# Mutating an antibody Fv against a DUF3240 protein

The target is a DUF3240 domain-containing protein from Gammaproteobacteria, or possibly one domain of it.

Target sequence: MPNIWLTLLCPPSLEEKLIDQLLVTTGTQVFTSTPVAAHGLSTSALDPVEQVMGRARAVQIQLVVDQDHVIHLLDTLREQFPRTGLRFWTSQINLLGELA

Starting Fv: VH: QVQLKQSGAELVRPGASVKLSCKASGYTFTDYYINWLKKRPGQGLEWIARINLDNGVTYYNENFKDKATLTAEKSSSNVYMQLSSLTSEDSAVYFCARNPIRPEVGGSNDLDVWGTGTTVTVSS VL: DIVMTQSQKFMSTSGGDRVSITCKTSQNLLGLVAWFQQKPGQSPKLLIYSTSNRHTGVSDRFTGSGSGTEFIFTISYAQSEDLADYFCHQIIVKPQTFGAGTKLELK

Backbone model:
């Protein structure tokens, strides 16, 4: 099926719980997490060190999901992580594979 | 037969509250969300809120969070929406409609079955 | 909020003609746009989901197409039973939102 490249941006404090939820929801699909610096966040979302530096620590999680599953995944995340400020964006993938 | 049967028409006064019901039958109740929607004459549909019938979690349109409250009774396969502090702007037909919680439920991935609708008239 | 724009409020048919209704979305929705029919005094009925998939039991006279932010609903041979309101819907971004509708009328 068509594959969607889903990217999630979360605070580091949510990383472990979010990864656990993704493993349960997507089964054995491979995904990645990367520590990043996030820019453009409101100062109310920043701790004192982040306010001085003008950026937030965040984790970027990337995975591939089927088009038909993305509705349900996002709904699950909305239910499990309400009002946490999770951001997401998507891209379409033209070709996906594994080199055996 | 998959059905969502809604309670009958309501005539209420401004400032009152009303509780609308939606009874599900013919399918596994806990496999679906139940959504509530508002339809005023000459206007498009507005989504009010939904409830996950597996875990009870609700999600509200911000515009309705102080107006509507969703509850459910799993034992009777009923979902309820209470509308509070009614005004003439709340006069509408209200629908319940289901959509699947998980891809394994199958079928269409939108609002595939709708209730019969409940007309609420707020008279001043 | 995702805006679903149906620029045609009314469409006319003489019967037997092809009718097409357009829905523009304010964001790409991954093709997850549905079409509904509502006749006076009745509940909406799902016709098309995910751009082009026909819901079970829906006539093959009803088709959907589109990509990106523009979606088209087509009735290949309009009949008197097709006189209704038609509206698009998205469910992937909350709040869910609907087009304002297009009323198919007899010319």
């Amino acid at each position: 099926m068509p594959n969607i490249w889903l990217t999630l941006l979360c605070p580091p404090s949510l990383e472990e719980k979010l990864i656990d939820q993704l493993l349960v929801t997507t089964g054995t699909q491979v995904f990645t997490s990367t520590p990043v610096a996030a820019h453009g966040l409101s100062t109310s979302a920043l701790d004192p060190v982040e306010q001085v530096m003008g950026r937030a620590r965040a984790v970027q999680i990337q995975l591939v999901v089927d088009q038909d599953h993305v509705i349900h995944l996002l709904d699950t995340l909305r239910e499990q992580f309400p009002r946490t400020g999770l951001r997401f964006w998507t891209s379409q993938i033209n070709l996906l594979g594994e080199l055996a | 037969q998959v059905q969502l049967k809604q309670s009958g028409a309501e005539l209420v006064r401004p400032g009152a509250s009303v509780k609308l019901s939606c009874k599900a039958s013919g399918y596994t109740f806990t496999d679906y969300y139940i959504n509530w929607l508002k339809k005023r004459p000459g206007q498009g549909l507005e989504w009010i809120a939904r409830i996950n019938l597996d875990n009870g979690v609700t999600y509200y349109n911000e515009n309705f969070k102080d107006k509507a409250t969703l509850t459910a009774e799993k034992s009777s396969s009923n979902v309820y929406m209470q509308l509070s502090s009614l005004t003439s702007e709340d006069s509408a037909v209200y629908f319940c409609a289901r959509n699947p919680i998980r891809p394994e439920v199958g079928g269409s991935n939108d609002l595939d079955v709708w209730g019969t609708g409940t007309t609420v008239t707020v008279s001043s | 909020d995702i805006v679903m724009t149906q620029s045609q409020k009314f469409m006319s048919t003489s019967g037997g003609d092809r009718v097409s209704i357009t829905c523009k979305t304010s964001q790409n929705l991954l093709g997850l746009v549905a079409w509904f029919q509502q006749k006076p005094g009745q509940s909406p009925k799902l016709l098309i989901y995910s751009t082009s998939n026909r819901h079970t039991g829906v006539s093959d006279r009803f088709t959907g197409s589109g990509s990106g932010t523009e979606f088209i609903f087509t009735i290949s041979y309009a009949q008197s039973e097709d006189l209704a309101d038609y509206f698009c819907h998205q469910i992937i971004v909350k709040p869910q939102t609907f087009g304002a509708g297009t009323k198919l009328e007899l010319k």

The site centres on a helix presenting hydrophobic V70, I71 and L74 beside H72, R78 and the acidic pair D75 and E79. Target residues carry no prefix, whereas H: and L: mark the binder's heavy and light chains, each numbered sequentially. All structures and binding effects are computed, and however plausible, none has been measured. Each variant is built on, and compared with, the best design so far, the incumbent.

## 1. H:R50K + L:I91Y

H:R50, in CDR-H2, forms salt bridges with D75 and E79, while L:I91, in CDR-L3, grazes I71. With these mutations, predicted binding drops sharply. No reliable pose emerges. Lysine may bridge the acids poorly, or tyrosine may crowd the interface.

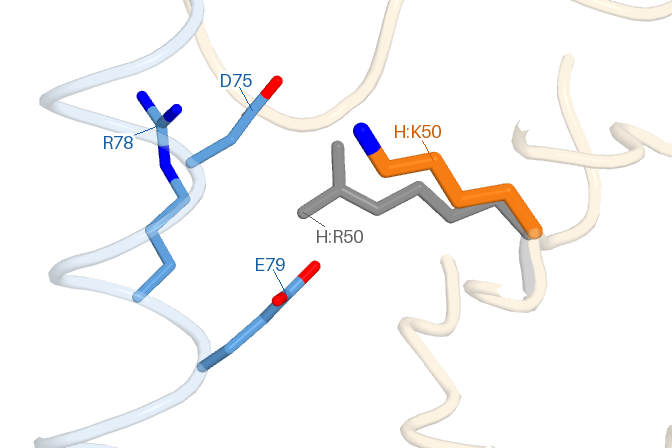
H:R50K overlaid on the earlier pose near D75, R78 and E79, with the old side chain gray, the new one orange and target residues blue. The close-ups each come from a single predicted structure, whose polar contacts are dashed; the description keeps to bonds found in a majority of the models.

## 2. H:R102I + L:L30Y

H:R102, in CDR-H3, brushes H72. L:L30, in CDR-L1, rests against I4, V70 and T90 and makes a backbone hydrogen bond with Q67. Calculations indicate that the pair strongly disfavors complex formation. The complex cannot be modelled confidently, but tyrosine may be too bulky for the leucine's niche.

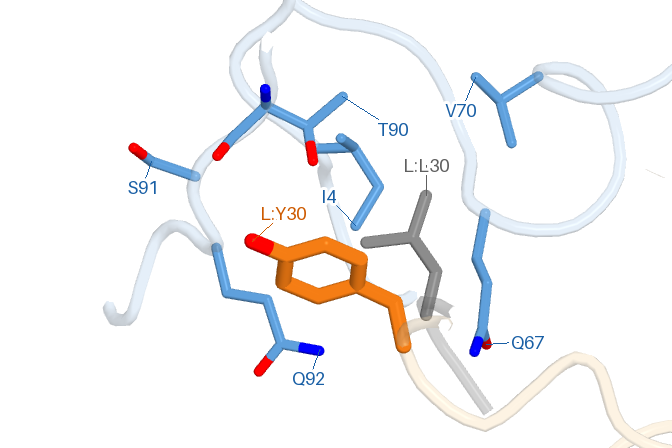
L:L30Y overlaid on the earlier pose near I4, Q67, V70 and T90.

## 3. H:N99Y + L:V93I

H:N99, in CDR-H3, has no stable target contact, and L:V93, in CDR-L3, just reaches R78. The mutations are predicted to make the Fv a more potent binder, and this variant becomes the incumbent. H:Y99 lies against I71 and H72, L:I93 meets F88, and H:P100 gains a backbone hydrogen bond to H72. Both larger side chains probably fill unused space.

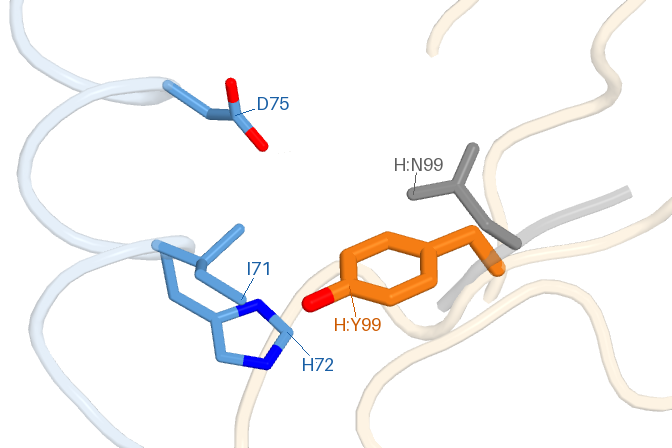
H:N99Y with I71, H72 and D75.

## 4. H:N55Q + H:P100S + L:K94R

H:N55, in CDR-H2, grazes E79, and H:P100 has its backbone bond to H72. L:K94, in CDR-L3, pairs with D75 while lying against the like-charged R78. The expected effect on affinity is detrimental. H:S100 adds a hydrogen bond to H72, H:Q55 stays peripheral, and L:R94 reproduces the lysine's contacts. These contacts do not explain the loss, though removing proline may loosen CDR-H3.

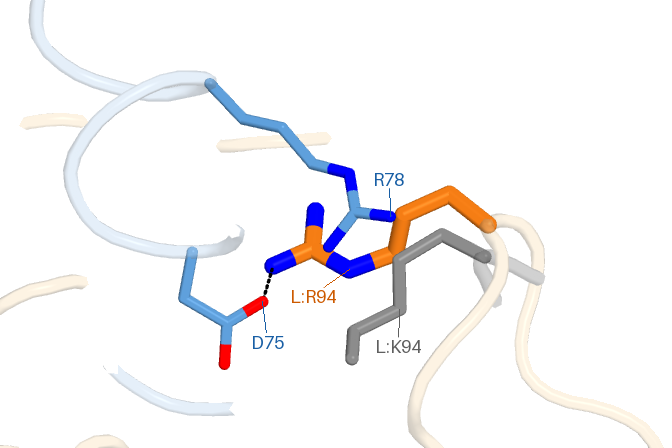
L:K94R with D75 and R78.

## 5. H:N52E + L:I91P

H:N52, in CDR-H2, hydrogen-bonds to E79, and L:I91 now sits against I71. The variant gives a large loss of predicted affinity, with no dependable pose. Glutamate would plausibly repel E79, and proline could distort CDR-L3.

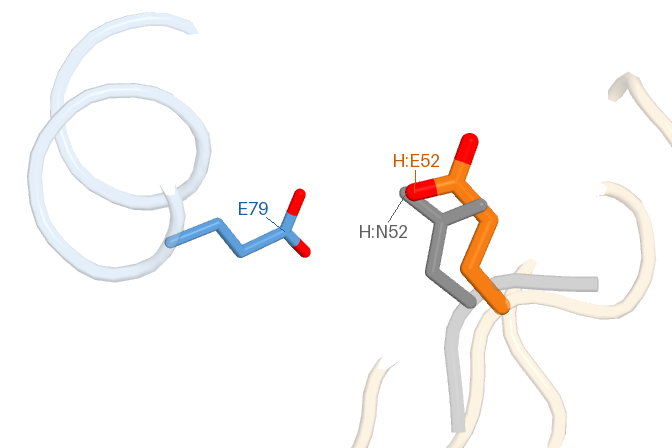
H:N52E overlaid on the earlier pose beside E79.

## 6. H:Y99Q + L:I92Y

H:Y99 contacts I71 and H72. L:I92, in CDR-L3, covers I71 and L74 and makes a backbone hydrogen bond with R78. When both are replaced, predicted binding goes down. H:Q99 makes no lasting contact, and the bond between H:P100 and H72 disappears. L:Y92 reaches F88 and hydrogen-bonds to T90 but gives up the R78 bond. The new contacts apparently fail to repay the lost ones.

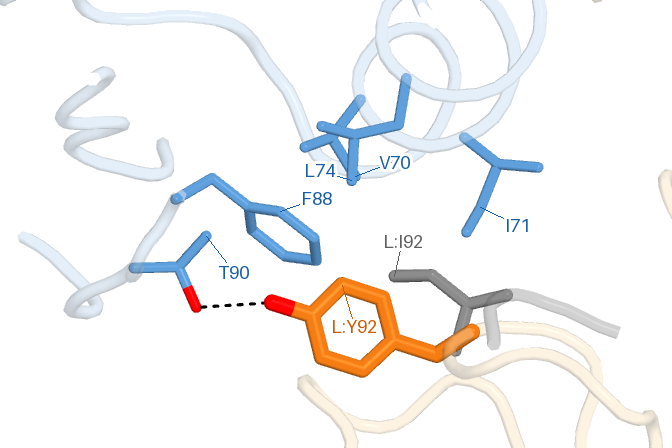
L:I92Y with I71, L74, F88 and T90.

## 7. H:I101W + L:I92T

H:I101, in CDR-H3, makes a backbone hydrogen bond with H72, and L:I92 engages I71, L74 and R78. By calculation, these mutations strongly disfavor the complex. H:W101 only skims H72 and E79, while L:T92 retains just I71. Losing both backbone bonds and the nonpolar cover over L74 is the likely cost.

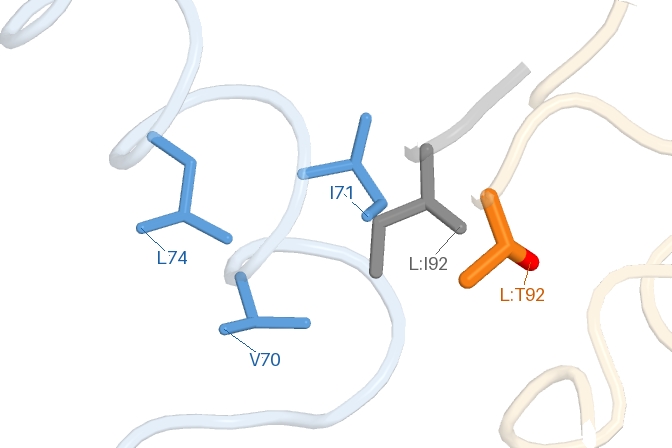
L:I92T with V70, I71 and L74.

## 8. H:Y33R + H:R102K + L:I91Q

H:Y33, in CDR-H1, hydrogen-bonds to E79, H:R102 brushes H72, and L:I91 contacts I71. The modelled Fv becomes a more potent binder, and all three mutations are carried forward. H:R33 forms salt bridges with D75 and E79, while H:K102 and L:Q91 keep their predecessors' contacts. Added positive charge facing the acids is a likely explanation, although the arginine is not tested alone.

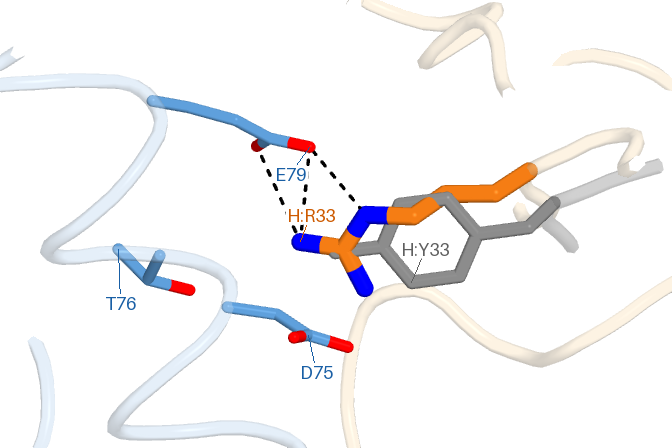
H:Y33R with D75, T76 and E79.

## 9. L:L32N + L:K94F

L:L32, in CDR-L1, touches Q67 and I71, and L:K94 still pairs with D75 close to R78. The variant yields a predicted affinity gain and becomes the incumbent. L:N32 keeps only I71, and L:F94 lies against R78. In CDR-H2, H:V57 now reaches P82 and H:T58 gains a backbone hydrogen bond to R83, although H:R33 loses its D75 salt bridge. An uncharged ring may suit R78 by offering contact without repulsion, offsetting the lost ion pairs.

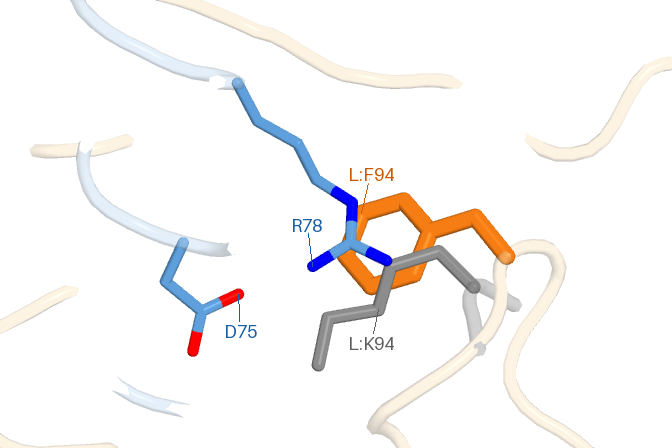
L:K94F with D75 and R78.

## 10. H:R33Y + L:F94Y

H:R33 touches both acids and forms a salt bridge with E79, while L:F94 rests on R78. The computed effect on affinity is detrimental. H:Y33 hydrogen-bonds to E79 and L:Y94 stays on R78, but H:V57 and H:T58 release P82 and R83. Trading a salt bridge for a neutral hydrogen bond may be partly responsible.

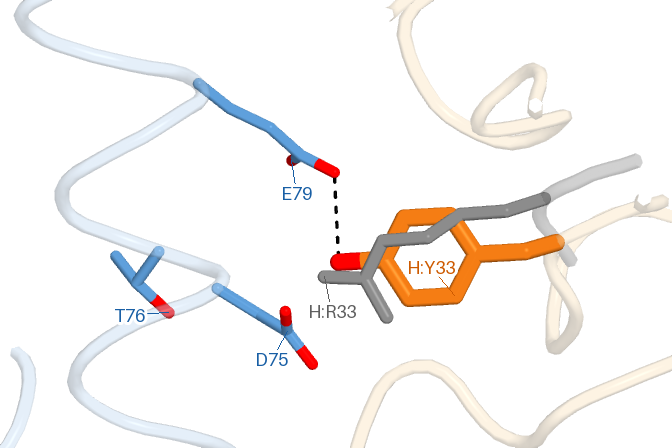
H:R33Y with D75, T76 and E79.

## 11. H:R33Y + L:L30F + L:I92V

H:R33 pairs with E79, L:L30 contacts Q67 and V70, and L:I92 covers I71 and L74. With all three changed, predicted binding falls steeply. H:Y33 again lacks the salt bridge, L:F30 leaves V70 for I4 and T90, and L:V92 no longer reaches L74. The drop exceeds that of variant 10, which shares H:R33Y, suggesting that the light-chain mutations contribute.

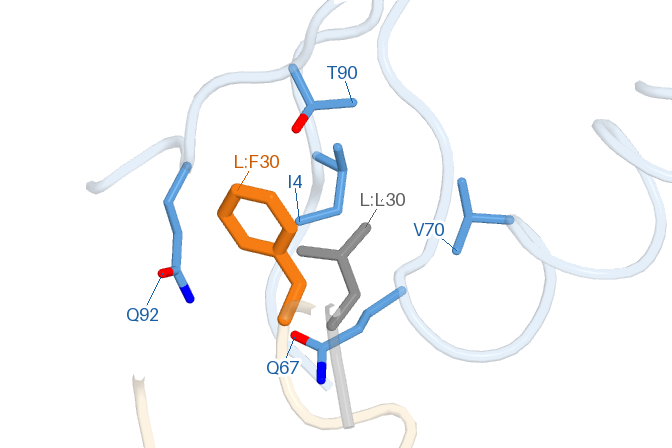
L:L30F with I4, Q67, V70 and T90.

## 12. H:K102S + L:L30S

H:K102 grazes H72, and L:L30 sits against Q67 and V70. Calculations indicate that the two serines greatly disfavor association. H:S102 remains marginal, while L:S30 keeps the backbone bond to Q67 but loses the packing. The missing hydrophobic contact is a probable cause, though the lost positive charge could also matter.

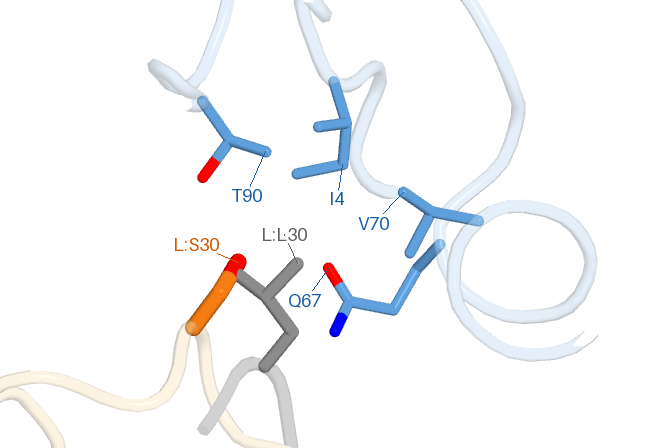
L:L30S with I4, Q67, V70 and T90.

## 13. H:R33K + H:N52L + L:I93V

H:R33 and H:N52 both engage E79, and L:I93 contacts F88. The resulting Fv is expected to bind less potently than the incumbent. H:K33 forms salt bridges with both acids, but H:L52 touches E79 without a hydrogen bond, and L:V93 scarcely reaches F88. Preserving the charge seems insufficient when polar and nonpolar contacts are lost elsewhere.

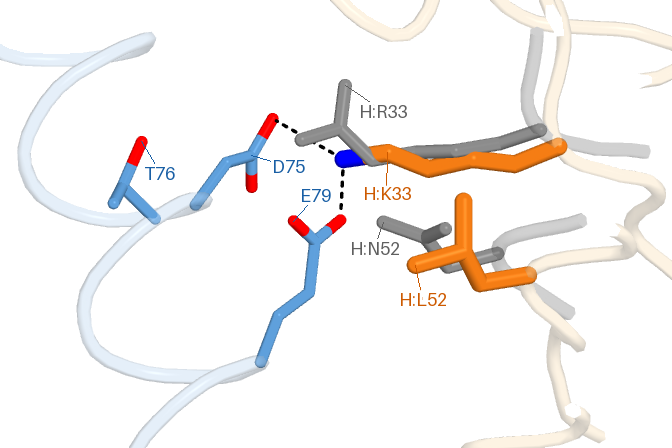
H:R33K and H:N52L with D75, T76 and E79.

## 14. H:Y99I + L:I93A

In the incumbent, H:Y99 hydrogen-bonds to D75 and L:I93 leans on F88. The variant shows a loss of predicted affinity. H:I99 finds no stable partner, and L:A93 merely brushes R78. Both replacements are probably too short, consistent with the gain on enlarging these positions in variant 3.

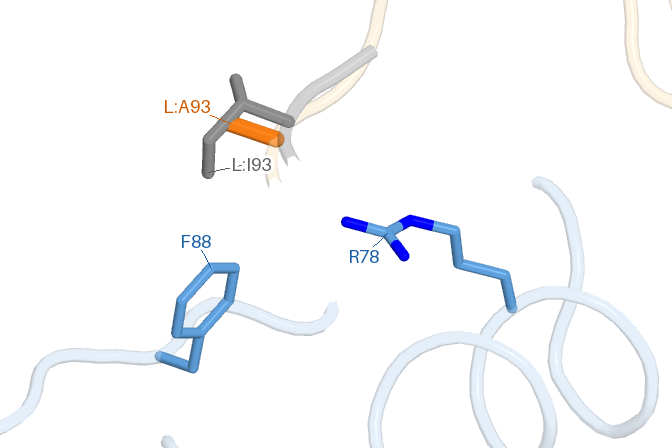
L:I93A with R78 and F88.

## 15. L:G31N + L:N32F

In CDR-L1, L:G31 skims Q67 and L:N32 contacts I71. The predicted effect on affinity is detrimental. L:N31 hydrogen-bonds to Q67 and L:F32 spreads across Q67, V70 and I71, so local contacts do not explain the decline. Added bulk may shift the Fv, since H:V57 and H:T58 lose P82 and R83, but those contacts also vanish in variants 10 to 14.

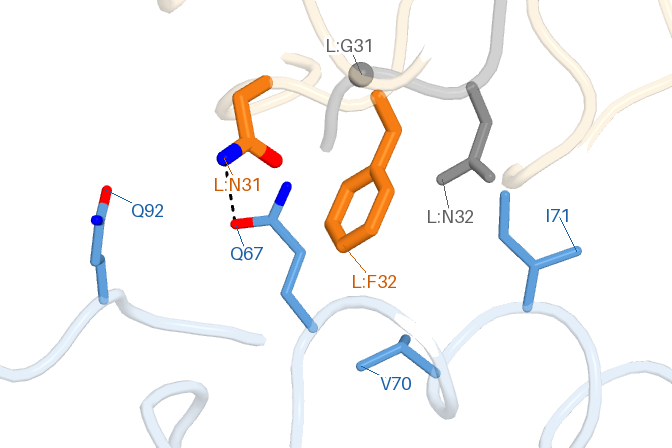
L:G31N and L:N32F with Q67, V70, I71 and Q92.

## The resulting design and what the predictions favor

Variant 9 is the best design overall and is predicted to bind far better than the starting Fv, with a confidently modelled interface. It carries H:Y33R + H:N99Y + H:R102K + L:L32N + L:I91Q + L:V93I + L:K94F.

Final Fv: VH: QVQLKQSGAELVRPGASVKLSCKASGYTFTDYRINWLKKRPGQGLEWIARINLDNGVTYYNENFKDKATLTAEKSSSNVYMQLSSLTSEDSAVYFCARYPIKPEVGGSNDLDVWGTGTTVTVSS VL: DIVMTQSQKFMSTSGGDRVSITCKTSQNLLGNVAWFQQKPGQSPKLLIYSTSNRHTGVSDRFTGSGSGTEFIFTISYAQSEDLADYFCHQQIIFPQTFGAGTKLELK

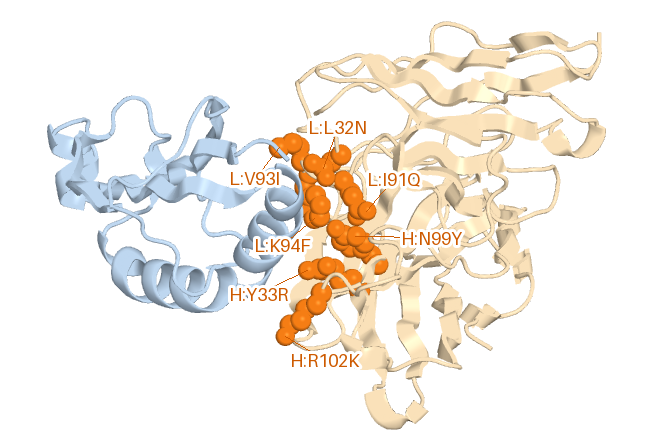
The final complex, with the target pale blue, the binder pale orange and side chains that differ from the start as orange spheres.

Every variant combines mutations, so preferences at single positions are inferences. Opposite D75 and E79, the predictions favor cations and hydrogen-bond donors: H:R33, H:R50, H:N52 and H:Y99. Over V70, I71, L74 and F88, they favor medium-sized aliphatic side chains: L:L30, L:I92 and L:I93. Beside R78 they favor the uncharged ring of L:F94. H:I101 holds H72 through a backbone bond, and H:V57, H:T58 and H:Y59 extend the interface onto the loop at P82 and R83.

The predictions argue against placing an acid or removing a donor near E79, shortening H:Y99 or L:I93, and exchanging L:L30 or L:I92 for either smaller or aromatic residues. Extra local contacts appear to offer little when the binder loses its hold elsewhere on the site.